# Swapping residues in an antibody Fv against a LysR domain protein

The starting design was an antibody Fv modelled on a largely helical surface of a LysR domain-containing putative transcriptional regulator from Enterobacteriaceae.

Target: MINSNRPIINLDLELLRTFVAVADRKTFSAAAETICRTQSAVSQQMQRLEQLVGKELFIRHGCNKLLTEYGFQLLRYARKILDFNDEACQTLIFNHCTSLGIAQKIVSCKSTKLSPW

Starting design: VH: EVKLQQSGAELVKPGASVKLSCTASGFDLYYNVVHWVKQRPGQGLEWIGRINTYSRSTKYDPKFQGKATITVDMYSNIAYLRLTSLTSEDTAVYYCGRNMLFGYGFLWGAGTTVTVSS VL: DIELTQSPSSVPVTLGESVSISCRSSTSLLLLNGISFLYWFLQRPGQSPQLLIYYVSNRFSGVSDRFSGSGSGTDFTLRISRVEAGDFGVYYCLQLTRNPSTFGSGTKLEIK

Computed backbone of the complex, before any changes:
């Protein structure tokens, strides 16, 4: 019998959301604006994600962050994981009053210098 | 001002392809769902499909599978509809619309007229 | 696929009258969280559609209180009280609860 007592690895959904924003915006600062975080917070989250997966997800190309092969593969999975999470939330959890705050804060951050979340 | 700006009218020949654009102005498309809708002259609204802008998940009405392709460019804040193998049946006004993934409301563009003429 | 059947297909109305428009779904649109993603739109001649009601019964910002939505499950109604000249056009329901999303066939409100 194969020993199956290996630890479970959980990918943090918040790290995955930041990762997708970086992949879509090409820089940590542009991603930070999109998700209403500071650039340093985004940088720290990406360092934690790379430590968690044990692989480099980005390479520097001038001012831009380009994805490695592992980065591209993780992005594909991250989009699917987040899509399934959001589907569950829309079907089971979404309340007209509580969930609007997240979307409204993102829009507000883009249009004005309001405090995020 | 929050709006969806759609590209200008298209006059195209049968068999050609066209790519229509829908630009978000005054807001970021992040956490949005973008829909494309067809309306032939004198006809009702037909849902073509939609894209979740960050998951990139797409869904299409089976009637448009293979005809329509929906994409986004999050750097430019633009959603696209590509229509291929155009026929006279594709002559219509094409609207984009969006709702927030976890929000309320539904915002419409002004529409783009596509005319397929030999 | 979910079919949305609107009735009537056309209704002539005198200014100041009230009218009700029906949208019937072939399958229940009620989710376990109690929400139905059902919308009502008005399309005036030559214009893009505009939102009136979202989630069955919620009036969108700036929409007159002469418009009200009601219903649940499979049967939905848009009521327009004291019809005004700007209310003439075609009314559509839309469901986003299930894929593919579908529009109703439309109800034309026209002057009598």
């Amino acid at each position: 019998m194969i020993n199956s007592n290996r630890p479970i690895i959980n990918l943090d959904l918040e790290l995955l959301r930041t990762f997708v924003a970086v992949a879509d915006r090409k820089t940590f600062s542009a991603a930070a604006e999109t998700i209403c975080r500071t650039q340093s917070a985004v940088s720290q989250q990406m360092q934690r994600l790379e430590q968690l997966v044990g692989k480099e997800l980005f390479i520097r190309h001038g001012c831009n962050k380009l994805l490695t092969e592992y980065g591209f593969q993780l992005l594909r999975y991250a989009r699917k994981i987040l899509d399934f999470n959001d589907e569950a939330c829309q079907t089971l959890i979404f309340n007209h009053c509580t969930s609007l705050g997240i979307a409204q804060k993102i829009v507000s951050c883009k249009s004005t210098k309001l405090s995020p979340w | 001002e929050v709006k969806l700006q759609q590209s200008g009218a298209e006059l195209v020949k049968p068999g050609a392809s066209v790519k229509l654009s829908c630009t978000a102005s005054g807001f970021d498309l992040y956490y949005n769902v973008v829909h494309w809708v067809k309306q032939r002259p004198g006809q009702g609204l037909e849902w073509i499909g939609r894209i979740n802008t960050y998951s990139r998940s797409t869904k299409y009405d089976p009637k448009f599978q293979g005809k329509a392709t929906i994409t986004v460019d999050m750097y430019s804040n633009i959603a696209y509809l590509r229509l291929t193998s155009l026929t006279s049946e594709d002559t219509a006004v094409y609207y984009c619309g969006r709702n927030m993934l976890f929000g309320y409301g539904f915002l419409w563009g002004a529409g783009t007229t596509v005319t397929v003429s030999s | 696929d979910i079919e949305l059947t609107q009735s009537p297909s056309s209704v002539p109305v005198t200014l100041g009258e009230s009218v009700s428009i029906s949208c019937r779904s072939s399958t229940s649109l009620l989710l376990l969280n109690g929400i139905s993603f059902l919308y009502w739109f008005l399309q005036r001649p030559g214009q893009s559609p505009q939102l009136l009601i979202y989630y069955v019964s919620n009036r969108f910002s700036g929409v007159s209180d002469r418009f009200s939505g009601s219903g649940s499950g499979t049967d939905f109604t848009l009521r327009i009280s004291r019809v005004e000249a700007g209310d003439f056009g075609v009314y559509y329901c839309l469901q986003l609860t299930r894929n593919p999303s579908t529009f109703g066939s439309g109800t034309k409100l026209e002057i009598k």

Numbering runs sequentially along each chain. Binder residues are labelled heavy or light, and all others belong to the target.

Heavy CDR-H1 and CDR-H2 faced a charged patch around Asp24, Arg25, Arg79 and Asp83, while CDR-H3 and the light chain covered the stretch from Asp86 to Leu100. All structures and binding outcomes here are computed, with no experiment behind them.

## 1. Heavy R56S

Heavy Arg56, in CDR-H2, formed a salt bridge with Asp24 and packed against Arg79 despite their like charges. Taken on its own, R56S appeared to strongly disfavor predicted binding. No reliable pose emerged. Serine is short and neutral, so losing the Asp24 pairing probably outweighed any relief from repulsion.

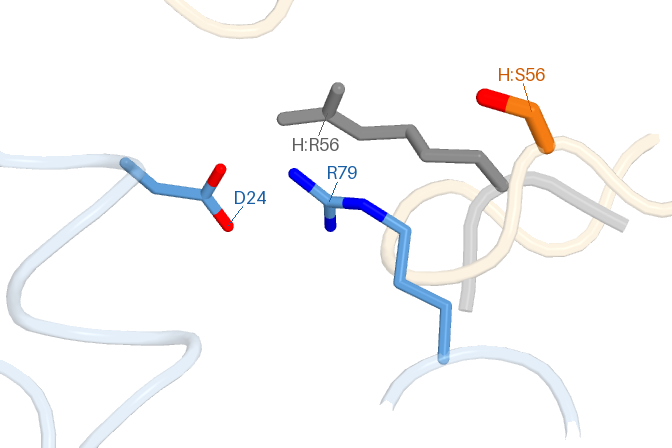
Heavy R56S near Asp24 and Arg79, with the old side chain gray, the new one orange and target residues blue. Each close-up shows one of several predicted models, with close polar atoms joined by dashes; some don't hold up in repeat predictions, and the text doesn't count them.

## 2. Heavy Y31G and heavy G103D

Heavy Tyr31 in CDR-H1 only grazed Arg17, and heavy Gly103 in CDR-H3 only grazed Phe94. The prediction was that this variant may well bind far less tightly than the current lead. Its placement was uncertain, and such faint contacts do not explain the drop, though removing or adding glycine can reshape a loop.

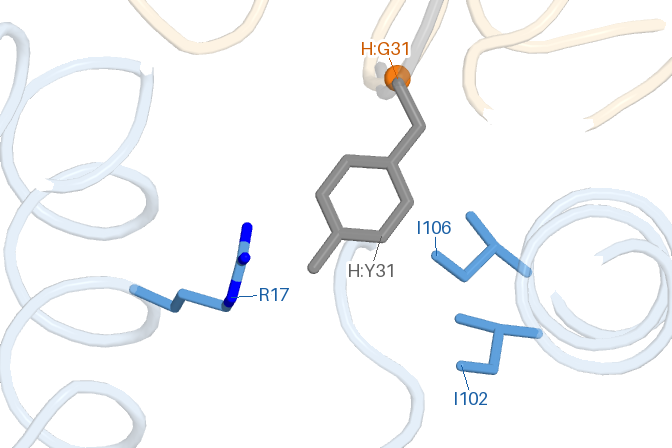
Heavy Y31G overlaid on the earlier pose, near Arg17, Ile102 and Ile106.

## 3. Heavy S55G and light L31T

Heavy Ser55 hydrogen-bonded to Asp83, and light Leu31, in CDR-L1, packed against Thr91. Benchmarked against the current lead, this design ranked far lower for predicted binding. It found no dependable pose. Losing the serine hydroxyl, shortening the leucine, or both could have been responsible.

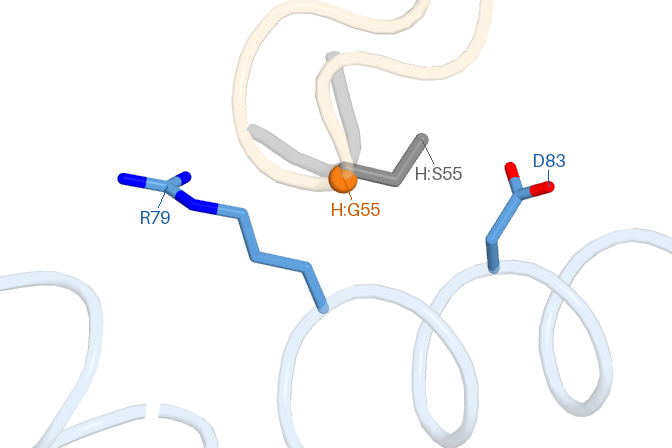
Heavy S55G near Arg79 and Asp83.

## 4. Heavy F102V and heavy G103Y

Heavy Phe102 lay against Asp86, Cys89, Gln90 and Phe94, which neighboring heavy Gly103 just brushed. The predicted effect of the pair was weaker binding. The model could not place the variant confidently. Valine covers less surface than phenylalanine, and tyrosine may have crowded the loop.

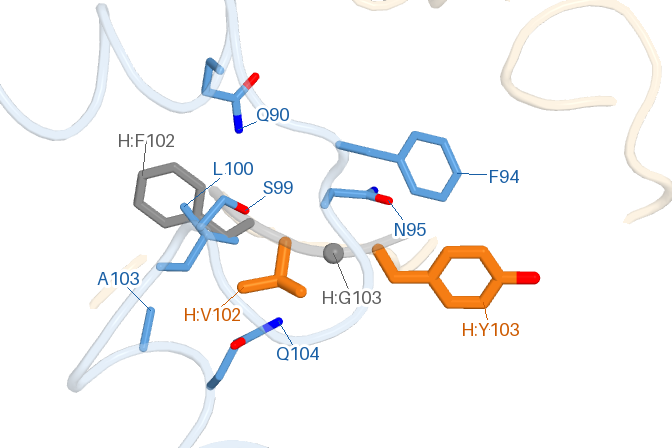
Heavy F102V and G103Y near Gln90, Phe94, Leu100 and Ala103.

## 5. Heavy Y31K

This swap put lysine in place of heavy Tyr31, which made only glancing contact with Arg17. By itself, Y31K appeared to disfavor predicted binding. No trustworthy pose resulted. A positive charge near Arg17 may be unwelcome, but glycine also lacked the ring, so losing the aromatic is another possible cause.

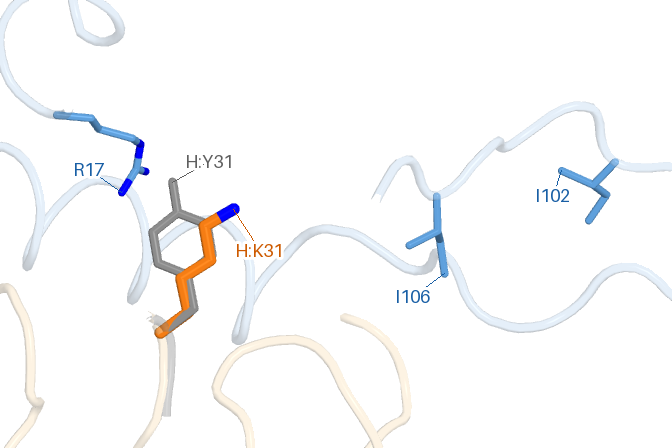
Heavy Y31K near Arg17, Ile102 and Ile106.

## 6. Light N33S

Light Asn33, in CDR-L1, hydrogen-bonded to the backbone of Gln90, Thr91 and Phe94 and packed against Thr91 and Leu92. Taken alone, the N33S variant may well bind more tightly than the current lead, according to the prediction, and it was carried forward.

Serine kept those hydrogen bonds and nestled against Leu92, Ile93 and Phe94, so a smaller polar residue probably fitted this helix end better. Elsewhere, heavy Asp28 gained a hydrogen bond to Thr34, while heavy Leu101 lost contact with Asp86 and its backbone bond to Gln90.

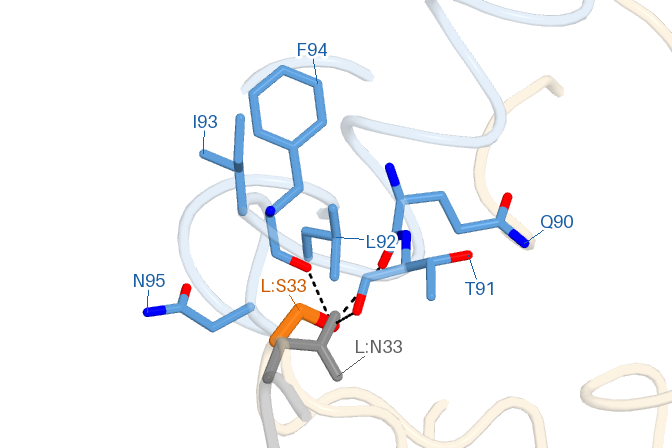
Light N33S beside the stretch from Gln90 to Asn95.

## 7. Heavy Y30V and light I35S

Heavy Tyr30, in CDR-H1, packed against Val20, Ala21, Thr34 and Ile35 and hydrogen-bonded to the Ala21 backbone. Light Ile35 rested on Asn95 and His96. Against the current lead, the design ranked far lower for predicted binding. Its pose was unresolved. Both swaps shrank a packing side chain, so either could have cost important contact.

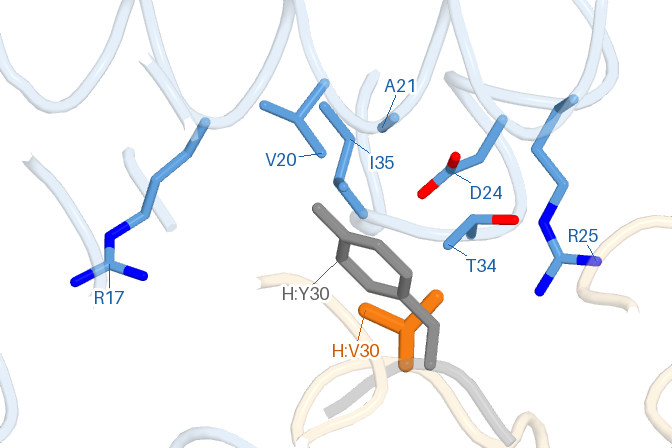
Heavy Y30V near Val20, Ala21, Thr34 and Ile35.

## 8. Heavy R56L and light L31T

Heavy Arg56 still paired with Asp24 beside Arg79, and light Leu31 now touched Gln90 and Thr91. The expected effect was much weaker binding. The model settled on no convincing pose. Leucine cannot form a salt bridge, which fits the serine result, but the light swap may also have contributed.

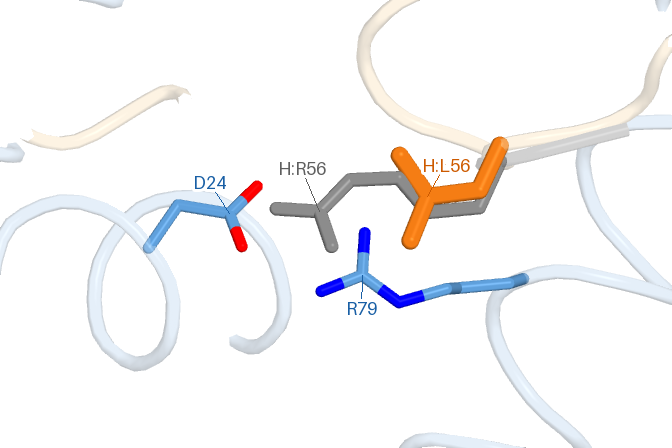
Heavy R56L near Asp24 and Arg79.

## 9. Heavy Y30R

Heavy Tyr30 covered the mostly nonpolar patch of Val20, Ala21, Thr34 and Ile35. On its own, Y30R appeared to strongly disfavor predicted binding. The variant could not be placed reliably. A flexible, charged side chain was probably a poor substitute for a flat ring, especially with Arg25 nearby.

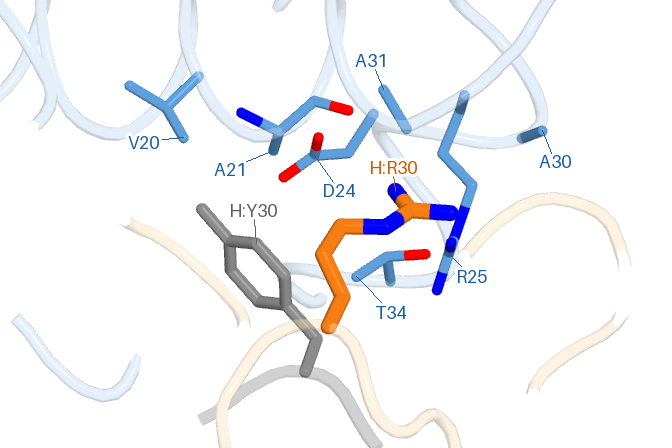
Heavy Y30R overlaid on the earlier pose, near Val20, Ala21, Arg25 and Thr34.

## 10. Heavy N52R and light N58Y

Heavy Asn52 in CDR-H2 scarcely reached Asp83, and light Asn58 in CDR-L2 scarcely reached Leu100. The prediction was that this variant may well bind more tightly than the current lead, and both swaps were kept.

Heavy Arg52 formed a salt bridge with Asp83, light Tyr58 packed against His96 and Leu100, and heavy Ser57 gained a hydrogen bond to Asp83. Each larger side chain seemed to fill a gap with suitable chemistry, but their contributions could not be separated.

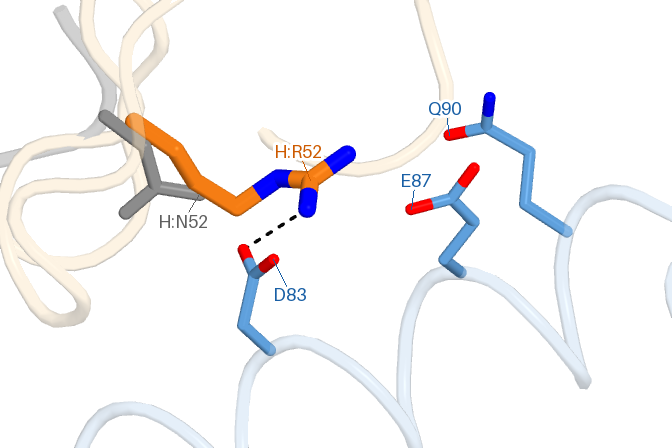
Heavy N52R near Asp83, Glu87 and Gln90.

## 11. Heavy F102V

Heavy Phe102 now sat among Asp86, Gln90, Phe94, Ser99, Ile102 and Trp117. Compared with the current lead, F102V ranked lower for predicted binding. Valine touched Leu100 and Ala103 instead, and contacts rearranged elsewhere, with heavy Tyr31 trading a hydrogen bond to Trp117 for one to Arg17. Valine was probably too small to fill the ring's site.

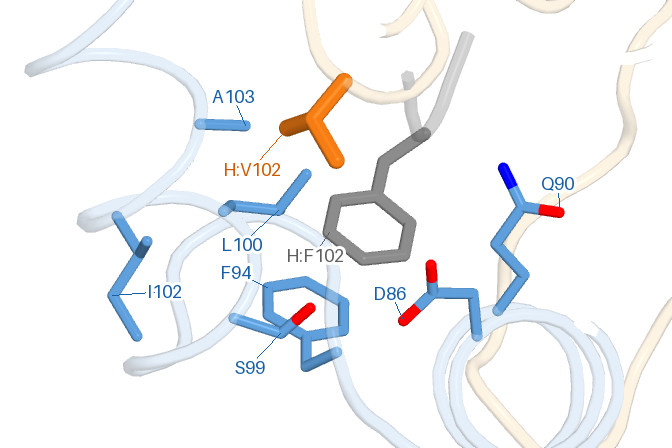
Heavy F102V near Asp86, Gln90, Phe94, Leu100 and Ala103.

## 12. Heavy L101R and light F37W

Heavy Leu101 packed against Trp117, and light Phe37 against Gln90. The computed effect of these swaps was much weaker binding.

Both new residues kept those contacts, and heavy Arg101 paired with Asp86, but it also came close to Arg17. The pose shifted, and heavy Met100 lost Ile106 and Val107. Charge repulsion or the bulkier tryptophan may have cost more than the salt bridge returned.

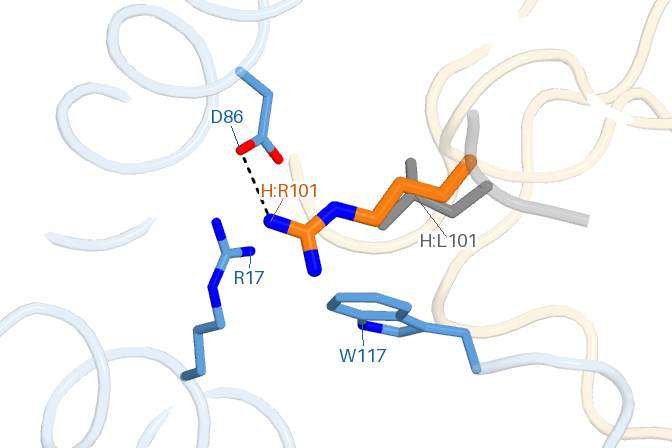
Heavy L101R near Arg17, Asp86 and Trp117.

## 13. Heavy R52K and heavy S57I

Both old residues engaged Asp83, heavy Arg52 through packing and a salt bridge and heavy Ser57 through a hydrogen bond. Together, the swaps appeared to disfavor predicted binding. Lysine kept the salt bridge without the packing, isoleucine merely leaned on Asp83, and heavy Ser55 lost its hydrogen bond there. The thinner polar network around the carboxylate was a plausible cause.

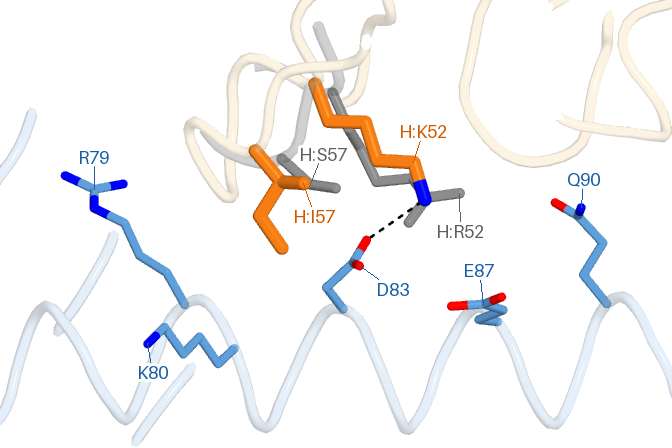
Heavy R52K and S57I near Arg79, Asp83 and Glu87.

## 14. Heavy Y30F

Heavy Tyr30 packed against Val20, Ala21 and Thr34 and hydrogen-bonded to the Ala21 backbone. Taken alone, the Y30F variant may well bind more tightly than the current lead, going by the model, and it took over.

Phenylalanine kept the packing and gave up the hydrogen bond. Alongside the valine and arginine results, this suggested that the ring mattered, while the hydroxyl may not have repaid the cost of shedding water.

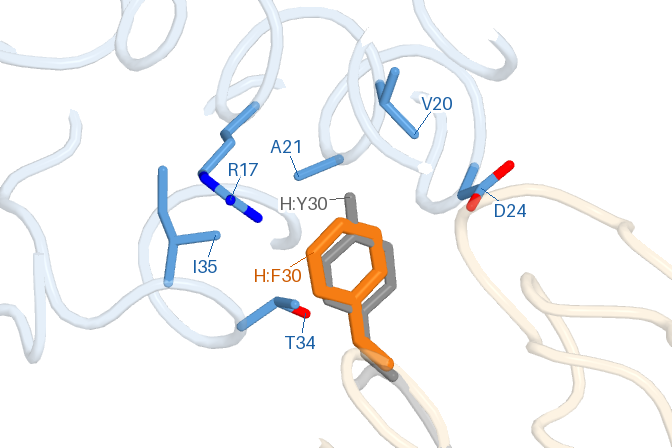
Heavy Y30F near Val20, Ala21 and Thr34.

## 15. Heavy R56W

Heavy Arg56 retained its salt bridge with Asp24 and its packing on Arg79. Benchmarked against the current lead, R56W ranked far lower for predicted binding. Tryptophan still packed on Arg79 but left Asp24 unpaired, and heavy Tyr31 lost Trp117. As with serine and leucine, the missing charge was the likeliest explanation.

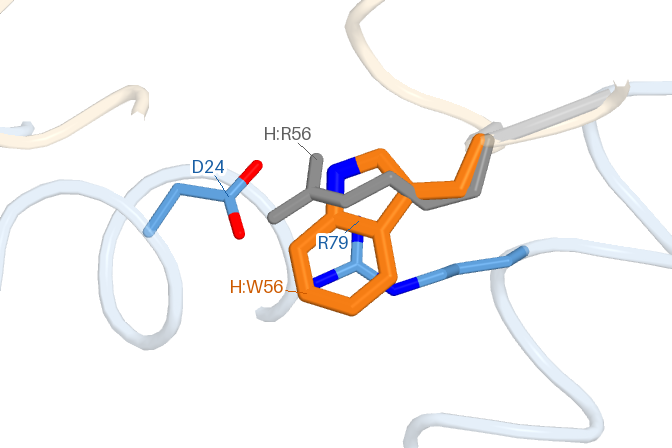
Heavy R56W near Asp24 and Arg79.

## What this target wants

Design 14 was the best overall, carrying heavy Y30F and N52R with light N33S and N58Y. Its predicted binding ranked far above the start, with a confidently modelled interface.

Final design: VH: EVKLQQSGAELVKPGASVKLSCTASGFDLFYNVVHWVKQRPGQGLEWIGRIRTYSRSTKYDPKFQGKATITVDMYSNIAYLRLTSLTSEDTAVYYCGRNMLFGYGFLWGAGTTVTVSS VL: DIELTQSPSSVPVTLGESVSISCRSSTSLLLLSGISFLYWFLQRPGQSPQLLIYYVSYRFSGVSDRFSGSGSGTDFTLRISRVEAGDFGVYYCLQLTRNPSTFGSGTKLEIK

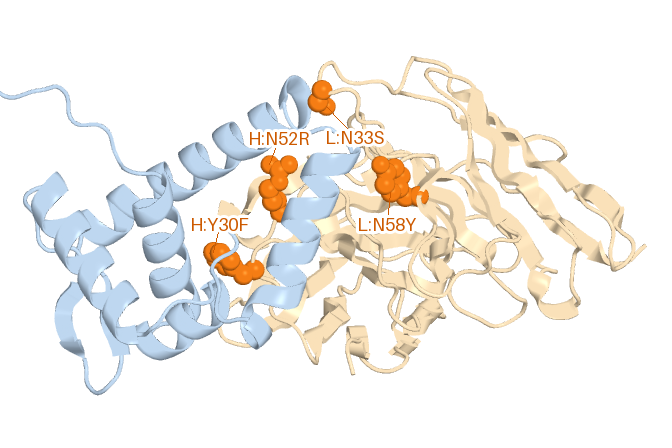
The final complex, with the target pale blue, the binder pale orange and side chains changed from the start as orange spheres.

The predictions favored arginine at heavy 56 for Asp24, and arginine at heavy 52 for Asp83 and Glu87, supported by serines at heavy 55 and 57. They favored aromatic rings for packing: phenylalanine at heavy 30 on Val20 and Ala21, tyrosine at heavy 31 against Ile106 and Trp117, and phenylalanine at heavy 102 among Phe94, Ile102 and Trp117. On the light chain, they favored a small polar serine at 33 against the backbone from Gln90 to Phe94, and tyrosine at 58 on His96 and Leu100. The evidence for heavy 52, 55 and 57 and light 58 came only from paired swaps.

The predictions argued against neutral replacements at heavy 56, a small side chain at heavy 102, and positive charges in place of the rings at heavy 30 and 31. More tentatively, they disfavored arginine at heavy 101, trimming light Leu31 or light Ile35, and replacing heavy Gly103.